# Nanobody replacements against the methyltransferase RsmD

The target is the bacterial 16S rRNA (guanine(966)-N(2))-methyltransferase RsmD.

Target sequence: MGLVRIVGGSLRGRRIRVPDRGVRPTSERPREAVFDMLGPKRLPCARVLDLYAGSGAMGIEALSRGARHADFVEKQRHTARVLRENLARLDLGDRSRVHEADLSRLELPRSLTGPFDIVFLDPPYTGPSGARWLERLSRIGWPAGGGLIVYERRKGTVVETPPALVLAVERTYSETTVAIYHAPAA

Starting nanobody, numbered sequentially along the chain: QVQLVESGGGLVQAGGSLRLSCAASGYISGIFDIGWYRQAPGKERELVAGIEGDDDHTYYADSVKGRFTISRDNAKNTVYLQMNSLKPEDTAVYYCAAILEDDPDYDYWGQGTQVTVSS

Predicted structure:
Amino acid sequence: MGLVRIVGGSLRGRRIRVPDRGVRPTSERPREAVFDMLGPKRLPCARVLDLYAGSGAMGIEALSRGARHADFVEKQRHTARVLRENLARLDLGDRSRVHEADLSRLELPRSLTGPFDIVFLDPPYTGPSGARWLERLSRIGWPAGGGLIVYERRKGTVVETPPALVLAVERTYSETTVAIYHAPAA
Amino acid sequence: QVQLVESGGGLVQAGGSLRLSCAASGYISGIFDIGWYRQAPGKERELVAGIEGDDDHTYYADSVKGRFTISRDNAKNTVYLQMNSLKPEDTAVYYCAAILEDDPDYDYWGQGTQVTVSS
């Protein structure tokens, strides 16, 4: 699949380019469901982090729905180039930043500065587990208190909730489970 | 396969204007996006301007907004870049590039046309 549609917000109906090589975009139905679960009040003026961004579908959807700014982390240079072109095509260049970085050692790029209100987390099956990422993010305060982590994982994966986070909602769509974690206010 | 041929480059004084053309030929099933990129010596290729295929939505790099205008003539399969108020910083090889709807993973590139802006 090479083109995917933005499902809501000011850019609804616009399409973004998705490279086939090593990138699996979140389909329209699970993406729509994620943003329904977030609700309309979470996105306006939010700072968003899209870890393992791929095509940027999640972060771009958030921008379409009113997020103030999205930071994207993508390892592959070609994929990052396509992501930047998607952002430019949608006139999102001044509301976004793309960081080319390898997250395989739980190391965040120095160019990435927080805190964020919403963090999208969709790590590949290889590399650090989602549980390790949840612990890492909670320790550094990403997201800020009152913020959310949206974690996409394979159906059936068992994940312990870190003490600093609260599992607010969990839904399964076909082979994917989406879990939203809340970071309580301090 | 699509083939893209740029023309209209040249030497111009600062403050001047040029119009670039990009003629598309070959098998064209539908264009998702077509536009202009440029590469100055020692720098990476960068986006200048583009047009989406489905609604003629245009977009521009910040450095050229207000000075450059992209347009197209579908009857001639040609895209134009009108460059006004040119600056020495606009000196580069300008490339036309297209993304086709049925092959969105692949960029088709022209060979480029040189634009040189003297001070």

All structures and effects on binding described here come from a predictive model, and none is measured.

## Candidate 1: E52I

E52I, in the binder's CDR2, is favored by the calculation over the starting nanobody. The glutamate forms a salt bridge with target R14 and rests against R89, on a target helix. Isoleucine gives up the bridge but keeps the R89 contact. Elsewhere, binder Y59 gains a hydrogen bond to R89, and binder D105 stops lying against target D20.

Arginine has a hydrocarbon stem beneath its charged tip, so a nonpolar neighbor may suit R89 well enough to outweigh the lost charge pair. E52I becomes the working design.

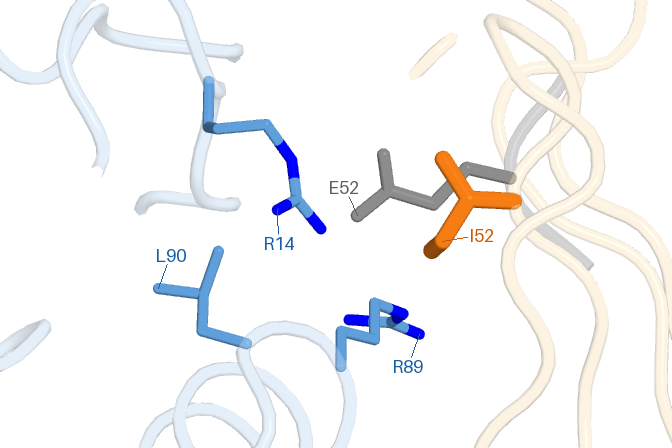
E52I near target R14, R89 and L90, with the old side chain in gray, the new one in orange and target residues in blue. Throughout, dashed lines are the polar contacts of just the one model drawn; only those that persist from model to model count as bonds in the text.

## Candidate 2: D33G/Y59L

D33G/Y59L scores far below the working design. Binder D33, in CDR1, forms a salt bridge with target R89, while Y59, in CDR2, lies against target A88 and R89 and hydrogen-bonds to the latter. Glycine has no charge, and leucine has neither ring nor hydroxyl.

The model cannot place this candidate reliably, so its new contacts are unknown. Weakening the hold on R89 from two sides is a plausible cause, though either replacement could be responsible.

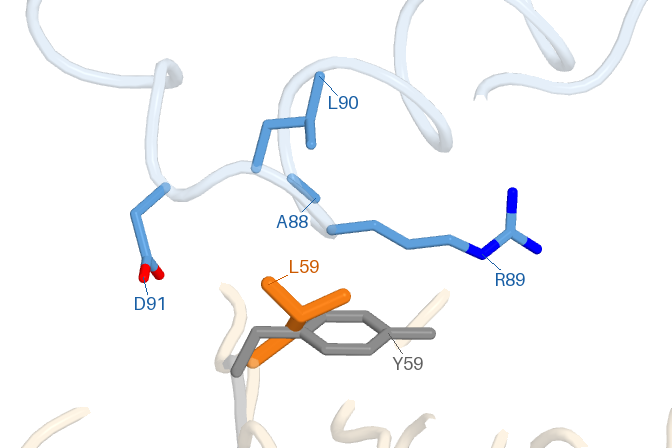
Y59L overlaid on the earlier design's pose, with target A88, R89, L90 and D91.

## Candidate 3: E101P

Predicted affinity falls sharply with E101P. In the working design, this CDR3 glutamate pairs with R15 on a target strand; with proline, no dependable binding mode emerges. Proline removes the negative charge and also restricts the backbone, so the cause may be the missing salt bridge, a reshaped loop or both.

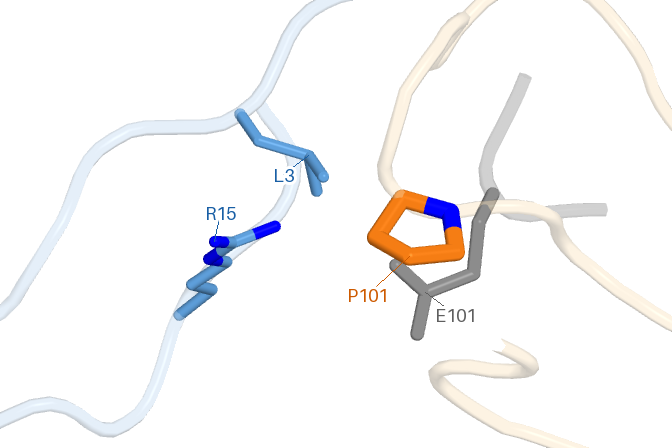
E101P beside target L3 and R15.

## Candidate 4: Y59F/E101T

Y59F/E101T is much less likely to bind, by the model. Phenylalanine retains the binder's ring at 59 but lacks the hydroxyl for hydrogen bonding to target R89. Threonine at 101 cannot form the salt bridge with target R15.

The resulting complex is too uncertain to inspect. Position 101 has now lost its charge in two poor candidates, which suggests that the acid matters, although Y59F may contribute here.

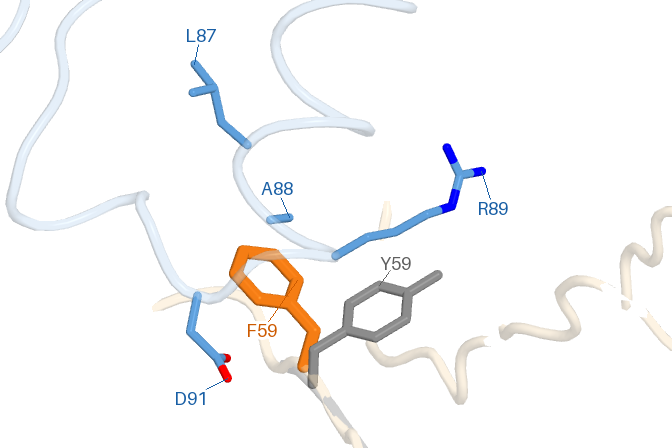
Y59F superimposed on the earlier design's pose, among target L87, A88, R89 and D91.

## Candidate 5: D54E/D56G

D54E/D56G, both in CDR2, is predicted to boost binding. Binder residue 54 forms a salt bridge with target R15 both before and after the replacement. Residue 56 has no persistent contact with the target as either aspartate or glycine.

The contacts therefore do not explain the gain. The longer glutamate might reach R15 more comfortably, or glycine might ease the loop's turn and thin out a run of neighboring acids. Both replacements join E52I in the working design.

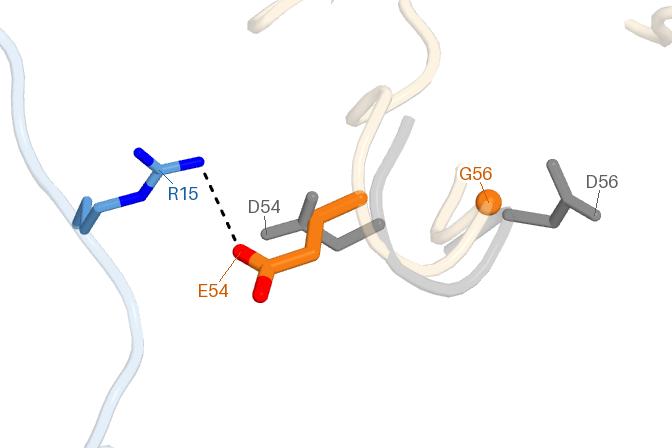
D54E and D56G, shown with target R15.

## Candidate 6: F32W

F32W, in CDR1, scores about level with the working design. Binder F32 sits against target L3, R15 and R89, and tryptophan keeps these neighbors while also reaching R17. Binder Y37 gains a hydrogen bond to R89 but loses its packing against target E85. Binder H57 comes to rest on target R14, and D105 hydrogen-bonds to the backbone of target M1.

The site appears to have room for a larger aromatic ring, yet the added contacts bring no clear predicted benefit. F32 stays.

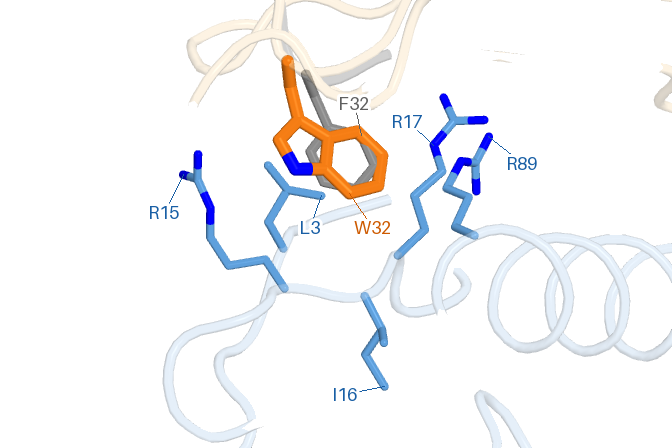
F32W among target L3, R15, I16, R17 and R89.

## Candidate 7: D55S/D107A

The calculation strongly disfavors D55S/D107A. Binder D55, in CDR2, only grazes target R14, whereas D107, in CDR3, forms a salt bridge with target R17. Both replacements remove a negative charge facing an arginine-rich surface, and the model finds no convincing arrangement for the candidate. Loss of the R17 bridge is the more obvious suspect, but it is not tested alone.

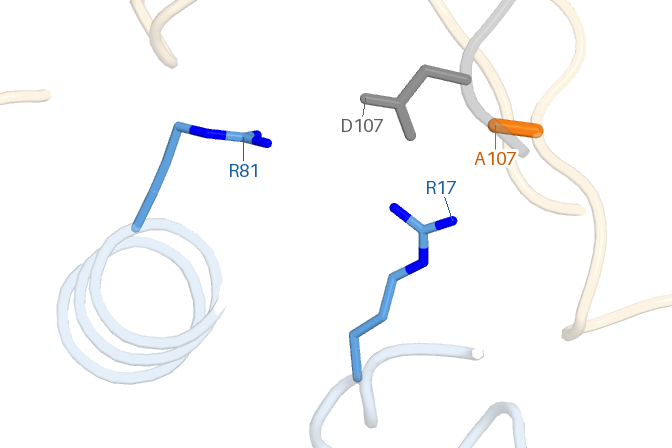
D107A near target R17 and R81.

## Candidate 8: F32V/D107N

F32V/D107N is predicted to diminish binding greatly. Valine is much smaller than the binder ring that spans target L3, R15 and R89. Asparagine keeps roughly the shape of D107 but lacks the charge that pairs with target R17.

No trustworthy pose is obtained. Reduced packing and a lost salt bridge are both reasonable explanations, and this pair cannot distinguish them.

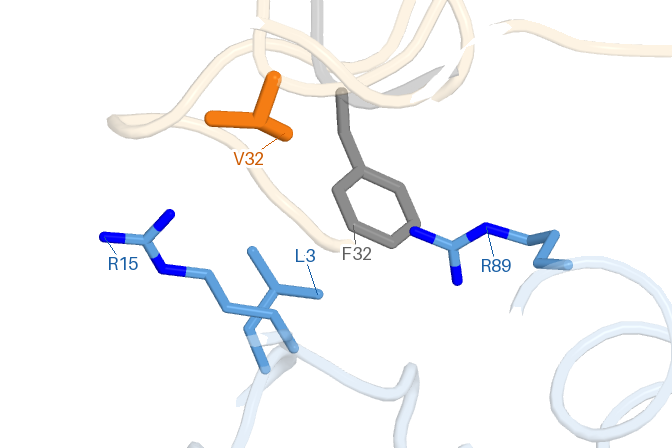
F32V with target L3, R15 and R89.

## Candidate 9: I52V/P104F

I52V/P104F scores far below the working design. Valine at binder position 52 still touches target R89. Phenylalanine at 104, in CDR3, still lies against target G2 and L3 and keeps the backbone hydrogen bond to R17. Binder D105 even gains a hydrogen bond to the backbone of target M1 and moves away from the like charge of D20.

These contacts do not account for the drop. Proline may help hold CDR3 in shape, or valine may cover R89 less well than isoleucine. I52 and P104 are retained.

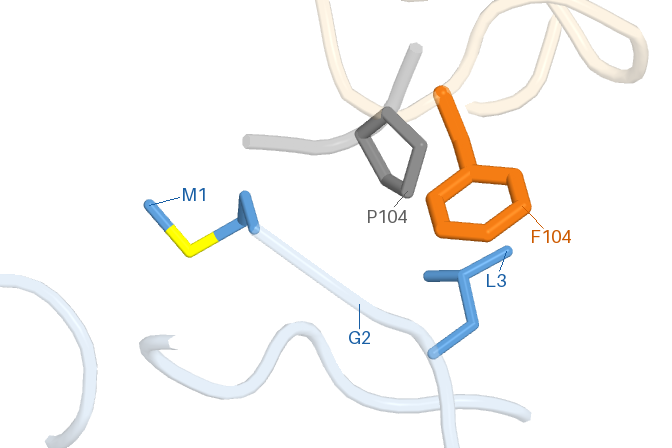
P104F next to target M1, G2 and L3.

## Candidate 10: F32M

With F32M alone, predicted affinity falls steeply. The binder's phenylalanine contacts target L3, R15 and R89, but the methionine candidate has no well-defined position on the target.

Methionine is hydrophobic and fairly large, so those properties seem insufficient. Since tryptophan is tolerated, the likely requirement is a flat aromatic face, which can lie against leucine and interact with arginine's positive charge.

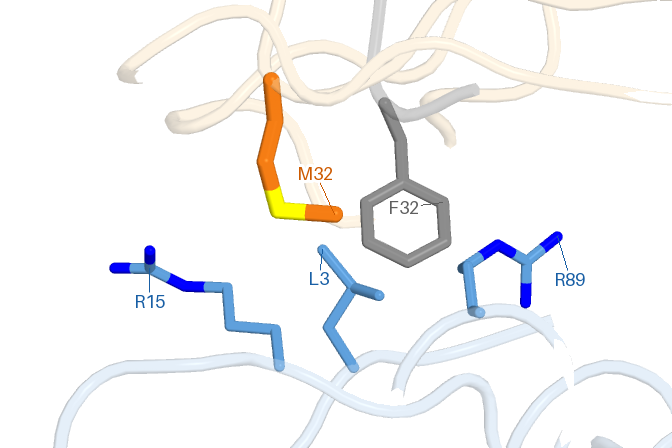
F32M alongside target L3, R15 and R89.

## Candidate 11: E54R/Y59F

E54R/Y59F is heavily disfavored by the calculation. Binder E54 pairs with target R15, so arginine here would turn an attraction into a repulsion. Y59F again removes the hydroxyl available to target R89.

The model leaves the binding mode unresolved. Charge reversal is a natural explanation, but Y59F also appears in candidate 4 and cannot be cleared.

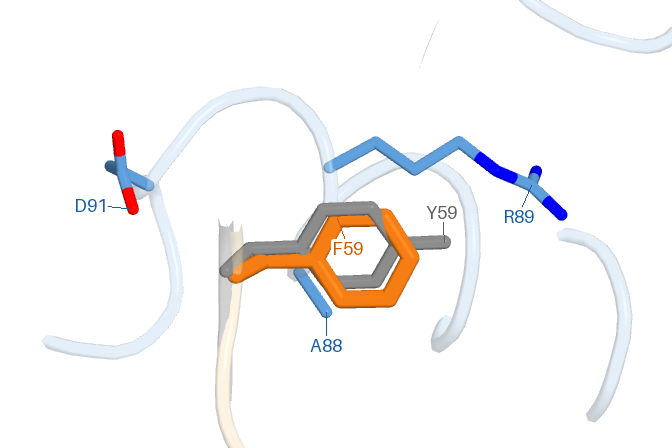
Y59F placed on the earlier design's pose, near target A88, R89 and D91.

## Candidate 12: D55T/Y106V

By the model, D55T/Y106V is far less likely to bind. Binder D55 brushes target R14, and Y106, in CDR3, makes only marginal contact with target R17. The candidate cannot be placed with confidence, and such light contacts do little to explain why. The acid may supply longer-range attraction, or the tyrosine may support the binder's own loop.

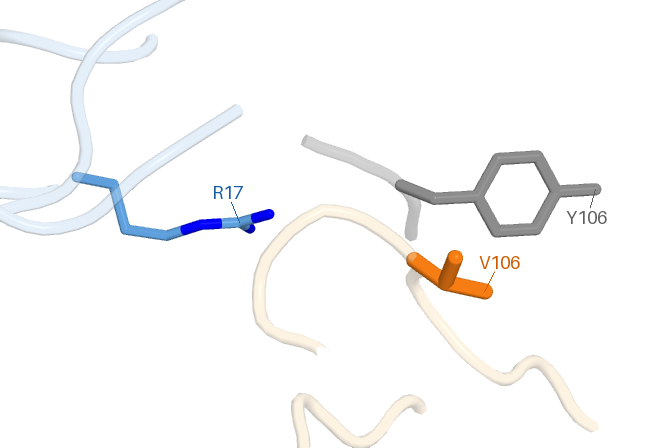
Y106V near target R17.

## Candidate 13: F32L/D105G

F32L/D105G lowers predicted affinity by a wide margin. Leucine removes the binder's aromatic face from target L3, R15 and R89. Glycine removes the charge of binder D105, which sits close to the like-charged target D20, but also makes CDR3 more flexible.

No reliable complex results. Any relief of repulsion is evidently not enough, and the outcome agrees with an aromatic requirement at 32 without isolating it.

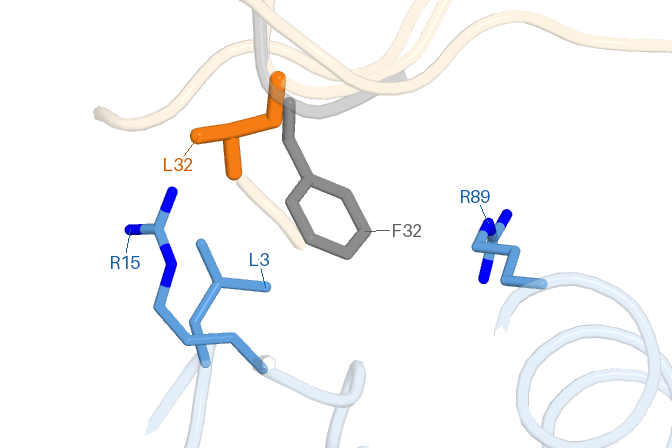
F32L mapped onto the earlier design's pose, with target L3, R15 and R89.

## Candidate 14: Y59L/D105L

The calculation puts Y59L/D105L far below the working design. At binder position 105, leucine offers a neutral side chain in place of the acid near target D20. At 59, it removes the ring and hydroxyl that engage target A88 and R89.

The pose is too uncertain to show what either leucine touches. Y59L also occurs in candidate 2, so it could be masking a harmless or useful replacement at 105.

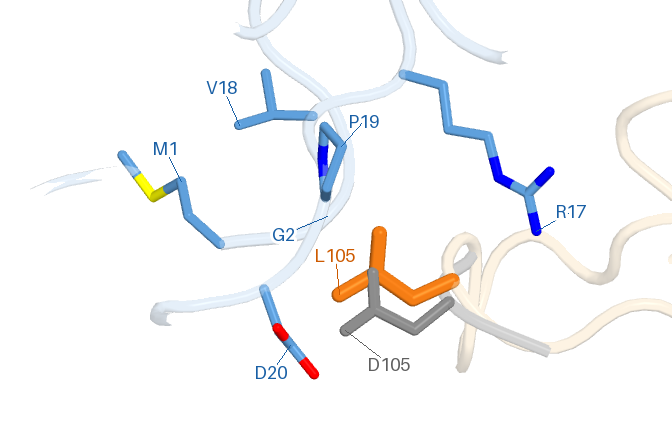
D105L laid over the earlier design's pose, beside target M1, G2, R17, V18, P19 and D20.

## Candidate 15: I99P/Y106F

I99P/Y106F is predicted to diminish binding severely. Both residues lie in the binder's CDR3, where I99 rests against target R17 and Y106 just reaches it. The model gives no credible placement for the pair. Proline could distort the base of the loop as well as reduce packing, although the loss of the tyrosine hydroxyl may also matter.

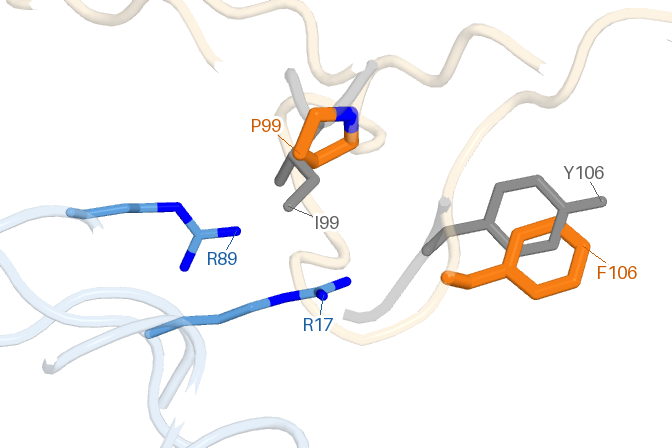
I99P and Y106F on the earlier design's pose, with target R17 and R89.

## Candidate 16: D55Y/D105I

D55Y/D105I is strongly disfavored by the calculation. A bulky tyrosine replaces the binder acid that skims target R14, and a branched isoleucine replaces the acid near target D20. The new contacts cannot be read from the uncertain complex.

Removing the like charge at 105 again fails to secure a gain. Every candidate lacking D55 also scores poorly, though each carries another replacement.

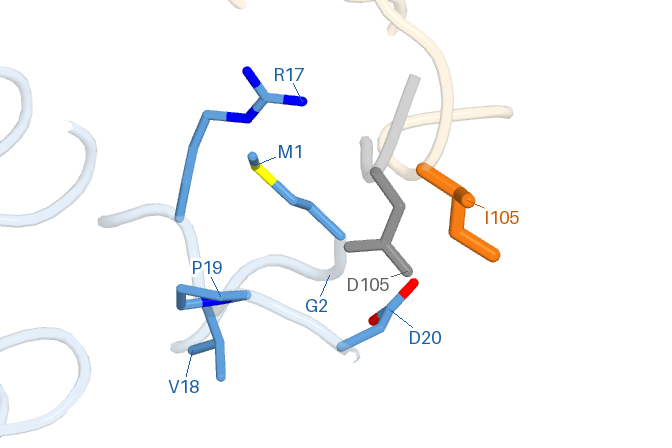
D105I near target M1, G2, R17, V18, P19 and D20.

## Candidate 17: D105F/D107E

Predicted affinity rises with D105F/D107E. Where binder D105 faces the like charge of target D20, phenylalanine settles against M1, G2, V18, D20 and R21, all in target loops. Binder E107 preserves the salt bridge with target R17, lies along that side chain and also pairs with R81 on a helix, although it approaches the like-charged target E85. Binder D103 gains a salt bridge with target R21.

The ring plausibly turns a repulsive spot into a packing surface, while the longer acid spans both arginines. Neither replacement is tested alone, so the gain belongs to the pair, and both enter the working design.

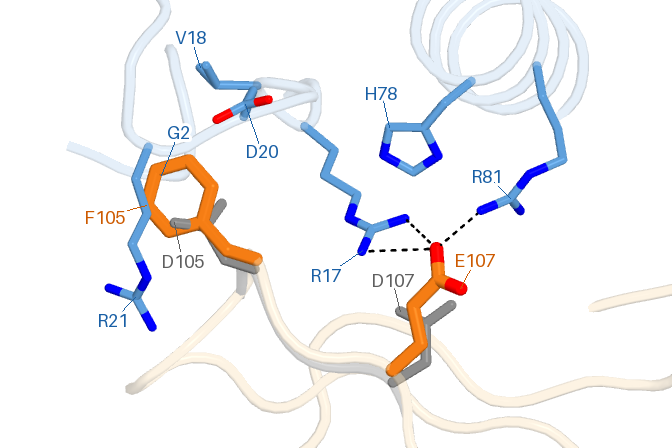
D105F and D107E with target G2, R17, V18, D20, R21, H78 and R81.

## Candidate 18: I99F/P104L

I99F/P104L is much less likely to bind than the updated working design, according to the model. Binder I99 contacts target R17, while P104 sits against target G2 and L3 and makes a backbone hydrogen bond to R17. The candidate has no dependable pose. Phenylalanine may crowd R17, or losing proline may loosen CDR3, which would also fit candidate 9.

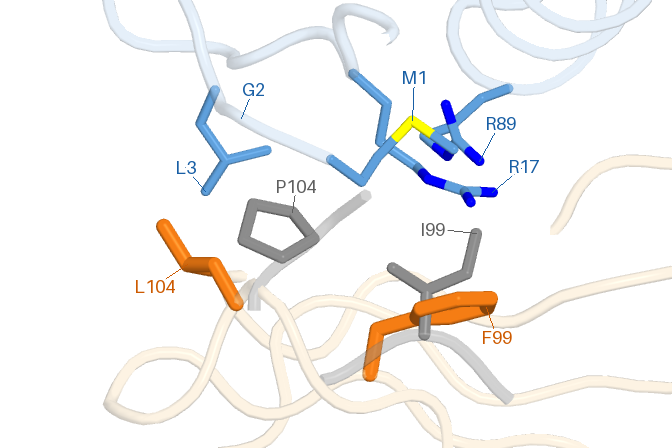
P104L and I99F among target M1, G2, L3, R17 and R89.

## The final design

The best design is candidate 17, which carries E52I/D54E/D56G/D105F/D107E. It scores far above the starting nanobody, and the model is moderately confident in its interface.

Final sequence: QVQLVESGGGLVQAGGSLRLSCAASGYISGIFDIGWYRQAPGKERELVAGIIGEDGHTYYADSVKGRFTISRDNAKNTVYLQMNSLKPEDTAVYYCAAILEDDPFYEYWGQGTQVTVSS

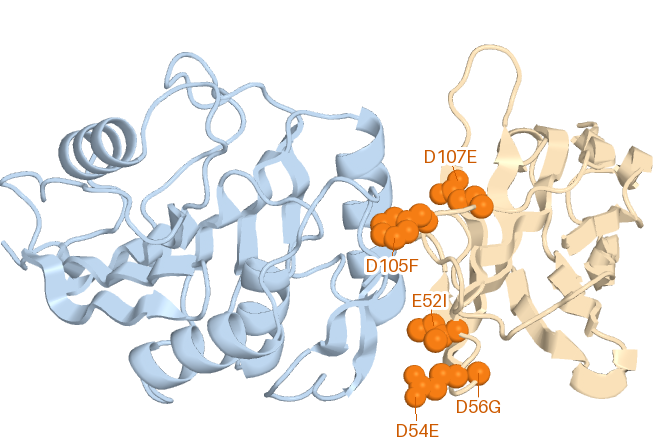
The whole final complex, with the target in pale blue, the binder in pale orange and side chains that differ from the start as orange spheres.

## What the predictions favor against RsmD

The predictions favor a binder that meets this target's arginines with both acids and packing surfaces. Target R89 is surrounded by binder F32, D33, I52 and Y59. Position 32 appears to need an aromatic ring, with phenylalanine and tryptophan about equal. At 52, isoleucine is preferred to glutamate despite the lost salt bridge.

Acids are favored at binder positions 54 and 101, facing target R15, and at 107, facing R17 and R81. In CDR3, the best design combines I99 against target R17, P104 against G2 and L3, and F105 against the loop around D20. Further modelled contacts, not tested by replacement, link binder D103 to target R21, H57 to D91, and framework residues Y37 and E44 to E85 and R77. Like charges remain close between binder E107 and target E85, and between binder D62 and target D94.

The clearest replacements to avoid are methionine at 32 and proline at 101, each strongly disfavored alone. Evidence from paired replacements also argues against neutralizing or reversing the acids at 33, 54, 55 and 107, and against replacing Y59, I99, P104 or Y106. Glycine, leucine and isoleucine at 105 appear only in poorly scoring pairs, so phenylalanine there, together with E107, is the choice the predictions support.